# Designing an antibody Fv against a bacterial restriction endonuclease

The target is a bacterial restriction endonuclease, its residues written without a prefix: MSALRDRGIVRSSNNPVADYTETLVSRVLGLSLESQSQAGYDARGTDGTRYQIKGRRLTPHNKSTQLSALRNLALRPFDTLAAVVYATDLSVLYGALIPIEVVAELSRFSTHSNSHIFLFRRNVLEDSRVTDITAALSAP

The starting Fv, numbered sequentially along its heavy (H:) and light (L:) chains: VH: QVQLVQSGAEVKKPGSSVKVSCKAFGGSISELELSWVRQAPGQGLEWMGRIKPKFGQINYAQKFQGRVTLIADKSTNTAYMELSSLRSEDTAVYYCAGTDIFSSSGALDIWGQGTMVTVSS VL: DIQMTQSPSSLSASVGDRVTITCRASQGIRKNVAWYQQKPEKAPKSLIYAASNLQSGVPSRFSGSGSGTDFTLTISSLQPEDFATYYCQQTRLTPSTFGGGTKVEIK

This is the structural model for those sequences.
């Protein structure tokens, strides 16, 4: 078991990648985290934009880019998704801002999990409506 | 309510460069995605590239890669398109056009008036 | 890059006619099409977004339809102010691309 995984596990609550991603994205984009705004988003920009924030860490044993479940998209719980894919060592491989309508369009509804399944593959960045924030997230 | 106002017509010699400005009124360019679209006389619309000033993202059409530079100056609320190594076939009207930075459709709903650039002889 | 093939390249029509303009994408683009109207010496004006949604202030005689690769702009009863050139644009992938245009002329 790698030191990075052990350190991540030890330093985390129930979801250390999610906590890290919220902190990283909010710092880079200048967002205010919403601790009790349980209207289906994690942070808000100074312009009022509501952000859902999701991170996915790839490992040698699991290279899926599937993000955690997206529920109730028809209720428009957020305006944009900030999504990040990490390497095993938590270096940023790529990241994007994805309007909720694009999230809904590119996702599949799963009756098994009663949620939308969104695979954040690198080719999502080719969508002209998607904002590539990889460089911003990788800056010192 | 945002309006885009472009710089005036220009006449250029082959081999020179042109820099067209696009100033926003009634809103910040940081809240826009701005595209540059050109139209040669009697021809259709041609997408050149776009800039998302809020995020520093820039994309160019392959045809213009290496000759076009897109710039946003947030302090003057003005975007620029610079096209270098001009040729006679670069004679066109150059439009800046935009939409909300978080648009889900990608449609260009705000257009500048266009800037005629003539490259002669 | 996605090619947008627009047809016809021109047409002649009378006031009151139903006009249909088509665009075909070289690959599936779902509903990611916008339509524009351009009058001589003017900037384009957005008419339709996401294949079928009218922009604010656009008359209801304009409509859009289609999904996948085949898209249509329809003017149900042509008016004098509708004589113009119309463009489709795919907004699915970067670089974005326009159709070649359809000039609607008075008969």
């Amino acid at each position: 078991m790698s030191a990075l995984r052990d350190r991540g596990i030890v330093r985390s609550s129930n979801n250390p990648v999610a906590d890290y991603t919220e902190t990283l994205v909010s710092r880079v984009l200048g967002l205010s985290l919403e601790s009790q705004s349980q209207a289906g988003y994690d942070a808000r920009g100074t312009d009022g934009t509501r952000y859902q924030i999701k991170g996915r860490r790839l490992t040698p044993h699991n290279k899926s880019t599937q993000l955690s479940a997206l529920r109730n998209l028809a209720l428009r719980p957020f305006d944009t998704l900030a999504a990040v894919v990490y390497a095993t060592d938590l270096s940023v491989l790529y990241g994007a801002l994805i309007p909720i309508e694009v999230v809904a369009e590119l996702s599949r509804f799963s009756t098994h999990s009663n949620s939308h399944i969104f695979l954040f593959r690198r080719n999502v960045l080719e969508d002209s409506r998607v904002t590539d924030i990889t460089a911003a997230l990788s800056a010192p | 309510q945002v309006q885009l106002v472009q710089s005036g017509a220009e006449v250029k010699k082959p081999g020179s460069s042109v820099k067209v400005s696009c100033k926003a009124f009634g809103g910040s360019i940081s809240e826009l995605e701005l595209s540059w679209v050109r139209q040669a006389p009697g021809q259709g619309l041609e997408w050149m590239g776009r800039i998302k000033p809020k995020f520093g993202q820039i994309n160019y059409a392959q045809k213009f890669q290496g000759r076009v530079t897109l710039i946003a100056d947030k302090s003057t609320n003005t975007a620029y398109m610079e096209l270098s190594s001009l040729r006679s076939e670069d004679t066109a009207v150059y439009y800046c056009a935009g939409t909300d930075i978080f648009s889900s459709s990608g449609a260009l709903d705000i257009w500048g008036q266009g800037t005629m650039v003539t490259v002669s002889s | 890059d996605i090619q947008m093939t627009q047809s016809p390249s021109s047409l002649s029509a009378s006031v009151g006619d139903r006009v249909t303009i088509t665009c075909r994408a070289s690959q599936g683009i779902r509903k990611n099409v916008a339509w524009y109207q351009q009058k001589p010496e003017k900037a384009p004006k957005s008419l339709i977004y996401a294949a079928s949604n009218l922009q604010s202030g656009v008359p209801s005689r304009f409509s859009g339809s289609g999904s996948g690769t085949d898209f249509t702009l329809t003017i149900s009863s042509l008016q004098p102010e509708d004589f113009a050139t119309y463009y489709c644009q795919q907004t699915r992938l970067t670089p974005s691309t326009f159709g070649g245009g359809t000039k609607v002329e008075i008969k």

Nothing here is measured in a lab; every structure and every effect is a computed prediction.

## Step 1: H:S104N

In CDR-H3, H:S104 rests against E101, and its backbone hydrogen-bonds to R129. What is the likely effect of asparagine?

A loss in binding is predicted, so the start remains the parent sequence. No reliable pose emerges, but the longer polar side chain may fit poorly.

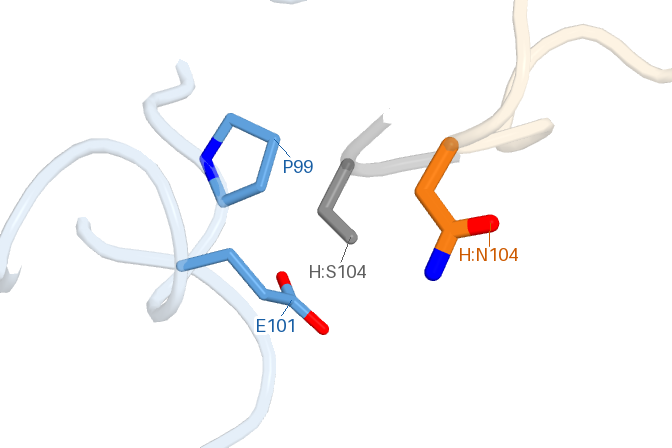
H:S104N near P99 and E101, with the old side chain gray, the new one orange and target residues blue. Each close-up shows one of several predicted models, with close polar atoms joined by dashes; some don't hold up in repeat predictions, and the text doesn't count them.

## Step 2: H:K54R + L:R92Y + L:T94L

H:K54 in CDR-H2 salt-bridges D47. In CDR-L3, L:R92 salt-bridges D127 and pairs backbones with S128, as L:T94 does with E126. What do these swaps do to affinity?

They lower predicted affinity sharply and are dropped. With three changes and no trustworthy pose, the cause is unclear.

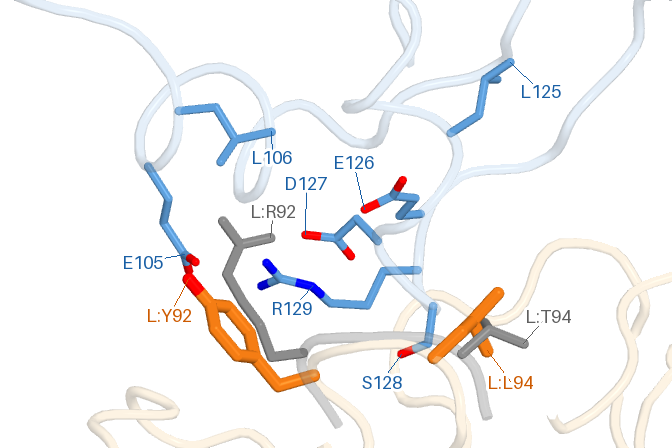
L:R92Y + L:T94L beside E105 and the L125–R129 stretch.

## Step 3: H:F102H + L:T91V + L:T94L

H:F102 in CDR-H3 lies against T49 and T80, while the L:T91 and L:T94 backbones bond to S128 and E126. Which binds more strongly, variant or parent?

The variant is predicted stronger and becomes the parent sequence. H:H102 keeps T49 and hydrogen-bonds to D47, both light-chain backbone bonds survive, and L:L94 adds packing against S128. A polar partner for the acid and better packing may both help, though no swap is isolated.

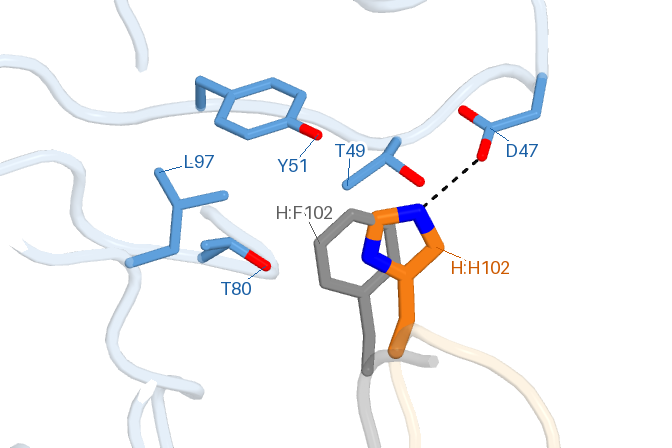
H:F102H among D47, T49 and T80.

## Step 4: L:R92Y

L:R92 still holds D127 by charge and S128 by backbone, despite the positive R129 nearby. How is tyrosine likely to affect binding?

A large loss is predicted, and arginine stays. The backbone bond persists but the salt bridge goes, suggesting that positive charge matters beside the acidic D127 and E105.

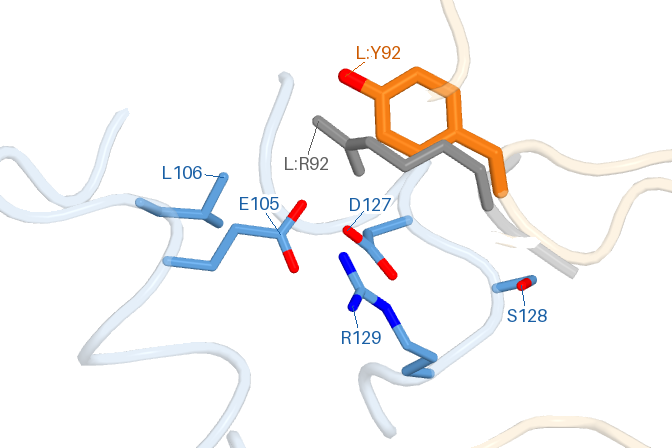
L:R92Y near E105, D127, S128 and R129.

## Step 5: H:Q57A

H:Q57 in CDR-H2 leans on loop residues T131 and D132. What does alanine do to affinity?

It raises predicted affinity and is carried forward. Alanine only grazes those residues, L:R92 gains another bond to S128, and CDR-H3 loses some packing. Removing a flexible side chain may let the Fv settle better, but the contacts give no clear explanation.

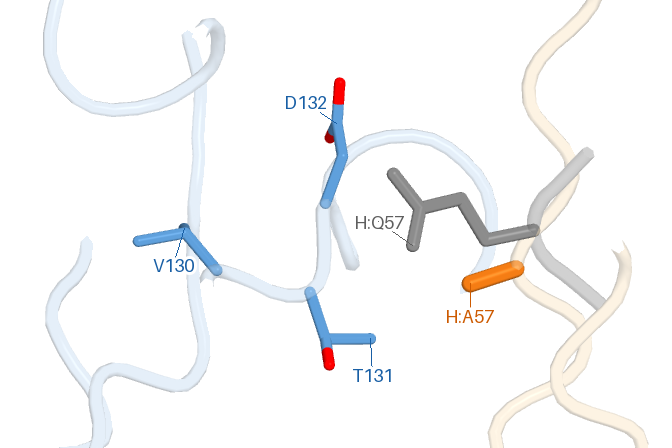
H:Q57A beside V130, T131 and D132.

## Step 6: H:K54R

H:K54 pairs with D47 in a target loop. How does arginine rank against the parent's lysine?

They look equivalent in the prediction, so lysine stays. Arginine keeps the salt bridge and adds packing on D47; either positive side chain seems to serve.

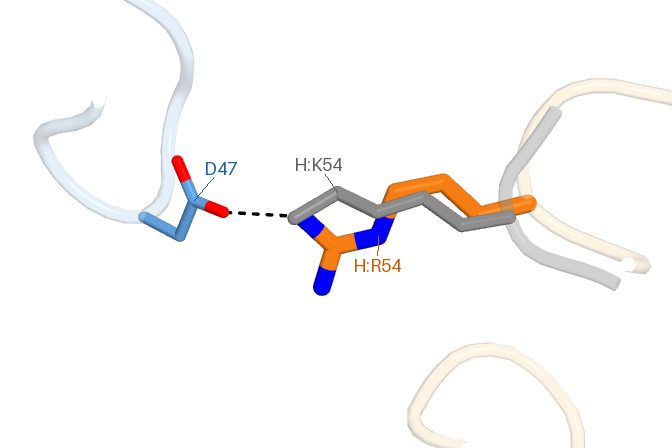
H:K54R next to D47.

## Step 7: H:F55L + H:A57S + H:S104G

H:F55 in CDR-H2 sits on L97 and T131. H:A57 grazes T131 and D132, and H:S104 now just brushes R129. What is the likely effect of swapping all three?

Predicted binding weakens, and the parent stands. H:L55 shifts to L29 and I133, H:S57 makes no lasting contact, and the H:G104 backbone bonds to R129. The H:K54 salt bridge also disappears. Losing the aromatic ring may contribute, but the effects cannot be separated.

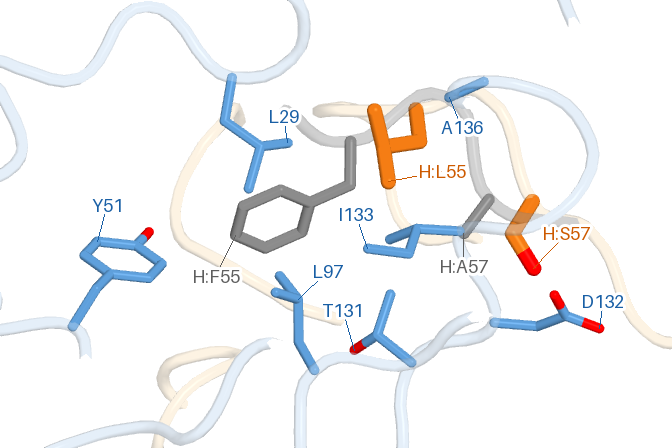
H:F55L + H:A57S near L29, L97, T131 and I133.

## Step 8: H:R50N + L:R92H + L:L94E

H:R50 in CDR-H2 bonds to the S128 and V130 backbones. L:R92 holds S128 and now salt-bridges E105, while L:L94 contacts E126 and S128. What happens to affinity with these swaps?

It is predicted to fall steeply, and none is kept. No dependable pose results, but removing two positive charges and adding a negative one plausibly clashes with this acidic surface.

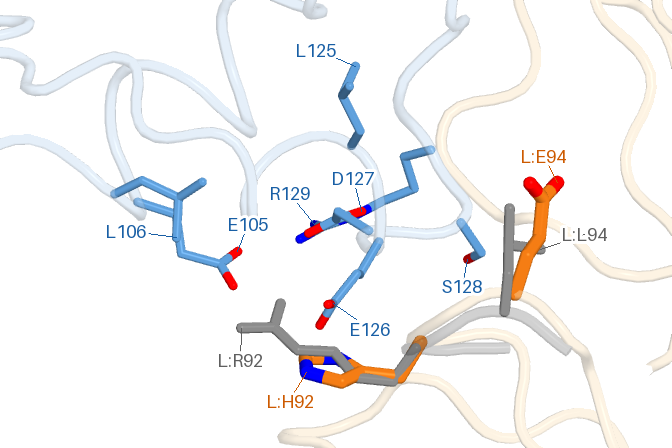
L:R92H + L:L94E laid onto the parent's pose, near E105, E126, D127 and S128.

## Step 9: L:R30E

L:R30 in CDR-L1 lies against the helix residue E105 and salt-bridges it. Which binds more strongly, the glutamate variant or the parent?

Neither, by the prediction, so arginine remains. A salt bridge gives way to neighboring like charges at no evident cost, which the contacts do not explain.

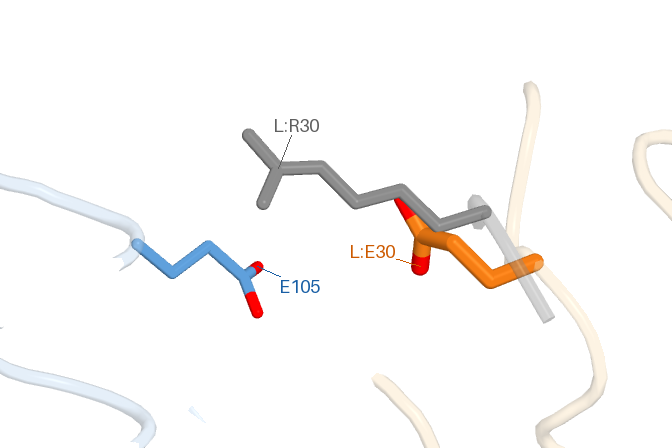
L:R30E beside E105.

## Step 10: L:L94A

L:L94 pairs backbones with E126 and presses against S128. What is alanine likely to do?

A large loss in binding is expected, so leucine is retained. Alanine scarcely reaches either residue, and the links from H:R50 to V130 and L:R92 to E105 vanish. Leucine's bulk may brace this whole region.

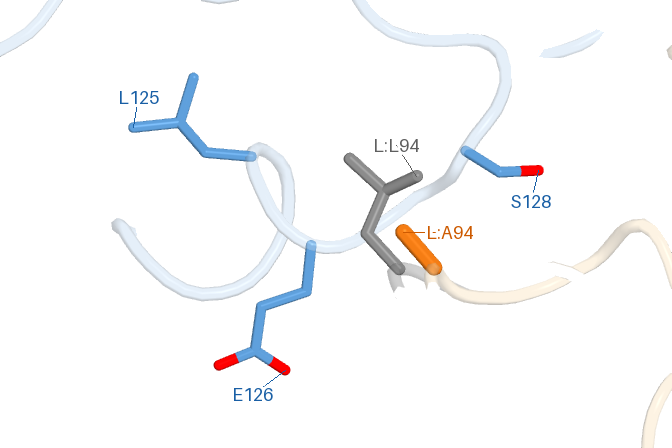
L:L94A near L125, E126 and S128.

## Step 11: H:E31D

H:E31 in CDR-H1 sits near D47, another negative charge. What does aspartate do to affinity?

Nothing meaningful: predicted affinity holds steady, and the parent is unchanged. The shorter acid has no stable contact, suggesting that the original repulsion costs little.

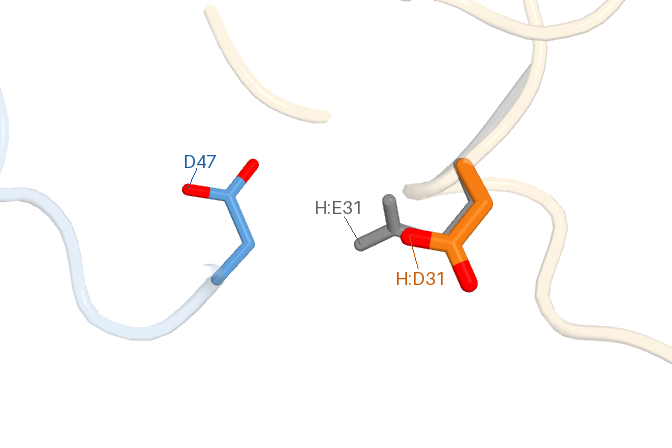
H:E31D near D47.

## Step 12: H:S104T

H:S104 only brushes R129. How does threonine rank against it?

The variant is predicted to bind more strongly and becomes the parent sequence. H:T104 packs against P99. Its added methyl group probably suits the nonpolar proline ring in a way that asparagine's amide does not.

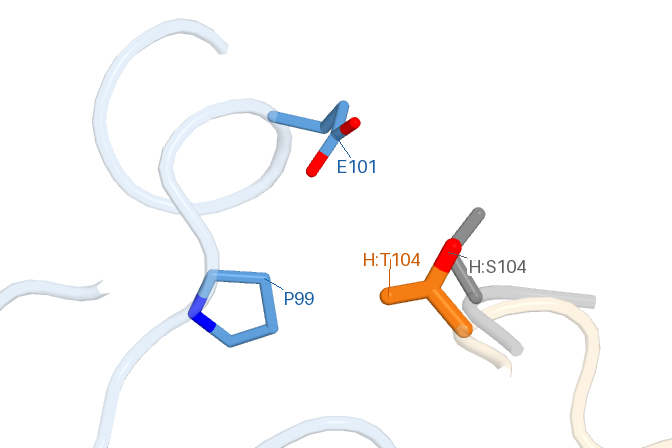
H:S104T beside P99 and E101.

## Step 13: H:G106V

H:G106 in CDR-H3 has no lasting contact with the target. What is the likely effect of valine?

No real change is predicted, so glycine stays. Valine touches R129, H:R50 packs against S128 and L:R92 regains D127, showing that added contacts need not improve predicted binding.

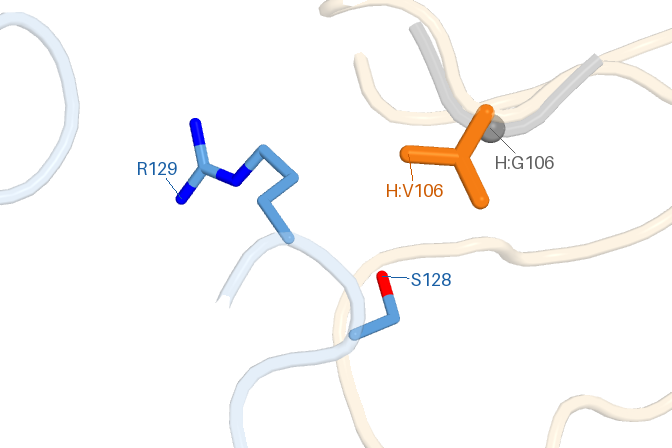
H:G106V near S128 and R129.

## Step 14: H:K52P + H:F55M + L:R30I

H:K52 in CDR-H2 touches and hydrogen-bonds to T131, H:F55 covers L97 and T131, and L:R30 salt-bridges E105. What do these swaps do to affinity?

They lower predicted affinity greatly and are discarded. Proline still touches T131 and isoleucine E105, but without the polar bonds. Methionine moves to L29 and A136, and L:R92 loses its E105 bridge. Since L:R30 tolerates charge reversal, the heavy-chain swaps are the likelier causes, though neither is tested alone.

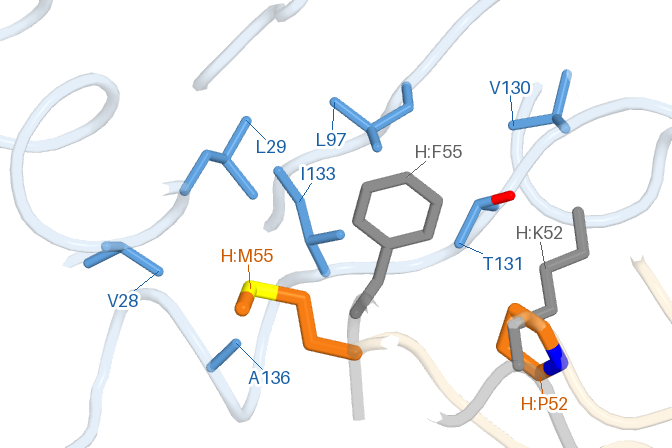
H:K52P + H:F55M among L29, L97, T131 and A136.

## Step 15: H:R50L

H:R50 hydrogen-bonds to the S128 and V130 backbones. Which binds more strongly, the leucine variant or the parent?

The parent is predicted stronger and is kept. Leucine makes no steady contact, probably because it is shorter and offers the loop's carbonyls no side-chain donor.

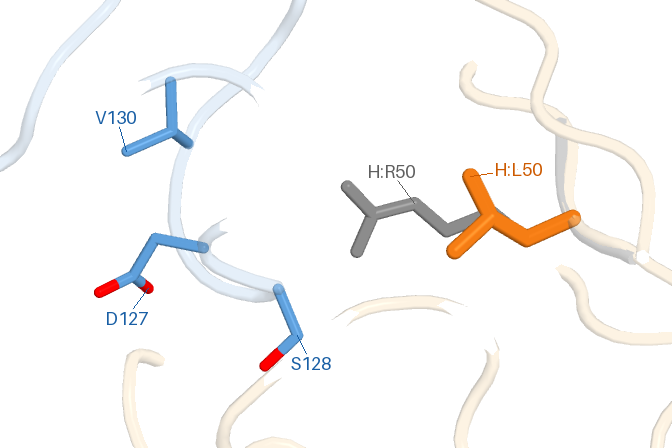
H:R50L near D127, S128 and V130.

## What the predictions favor

The best design carries H:Q57A + H:F102H + H:S104T + L:T91V + L:T94L and is predicted to bind far better than the start, with a confidently modelled interface: VH: QVQLVQSGAEVKKPGSSVKVSCKAFGGSISELELSWVRQAPGQGLEWMGRIKPKFGAINYAQKFQGRVTLIADKSTNTAYMELSSLRSEDTAVYYCAGTDIHSTSGALDIWGQGTMVTVSS VL: DIQMTQSPSSLSASVGDRVTITCRASQGIRKNVAWYQQKPEKAPKSLIYAASNLQSGVPSRFSGSGSGTDFTLTISSLQPEDFATYYCQQVRLLPSTFGGGTKVEIK

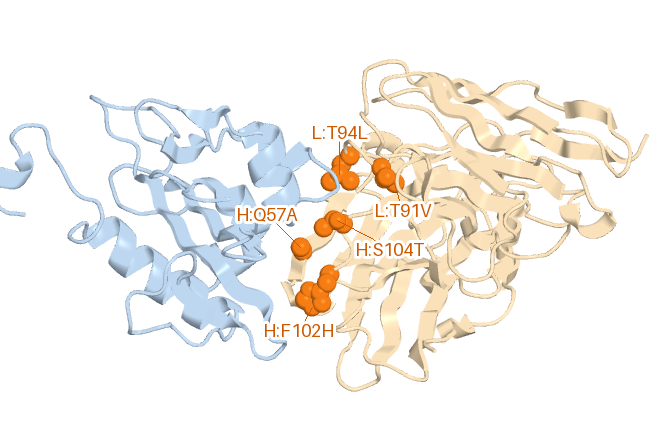
The final complex, with the target pale blue, the binder pale orange and side chains changed from the start as orange spheres.

The predictions favor a firm hold on the target's E126–T131 stretch: arginine at H:50 to bond with the loop backbone, arginine at L:92 to meet the nearby acids, and leucine at L:94 to pack against S128. They also prefer a small alanine at H:57 and threonine at H:104 against P99.

Lysine and arginine serve equally at H:54, opposite D47. Histidine at H:102, valine at L:91, lysine at H:52 and phenylalanine at H:55 belong to the favored design, but their support comes only from combined swaps.

The changes to avoid are stripping the charge from H:R50 or L:R92, shrinking L:L94 to alanine and placing asparagine at H:104. The single swaps tried at L:30, H:31 and H:106 make little predicted difference.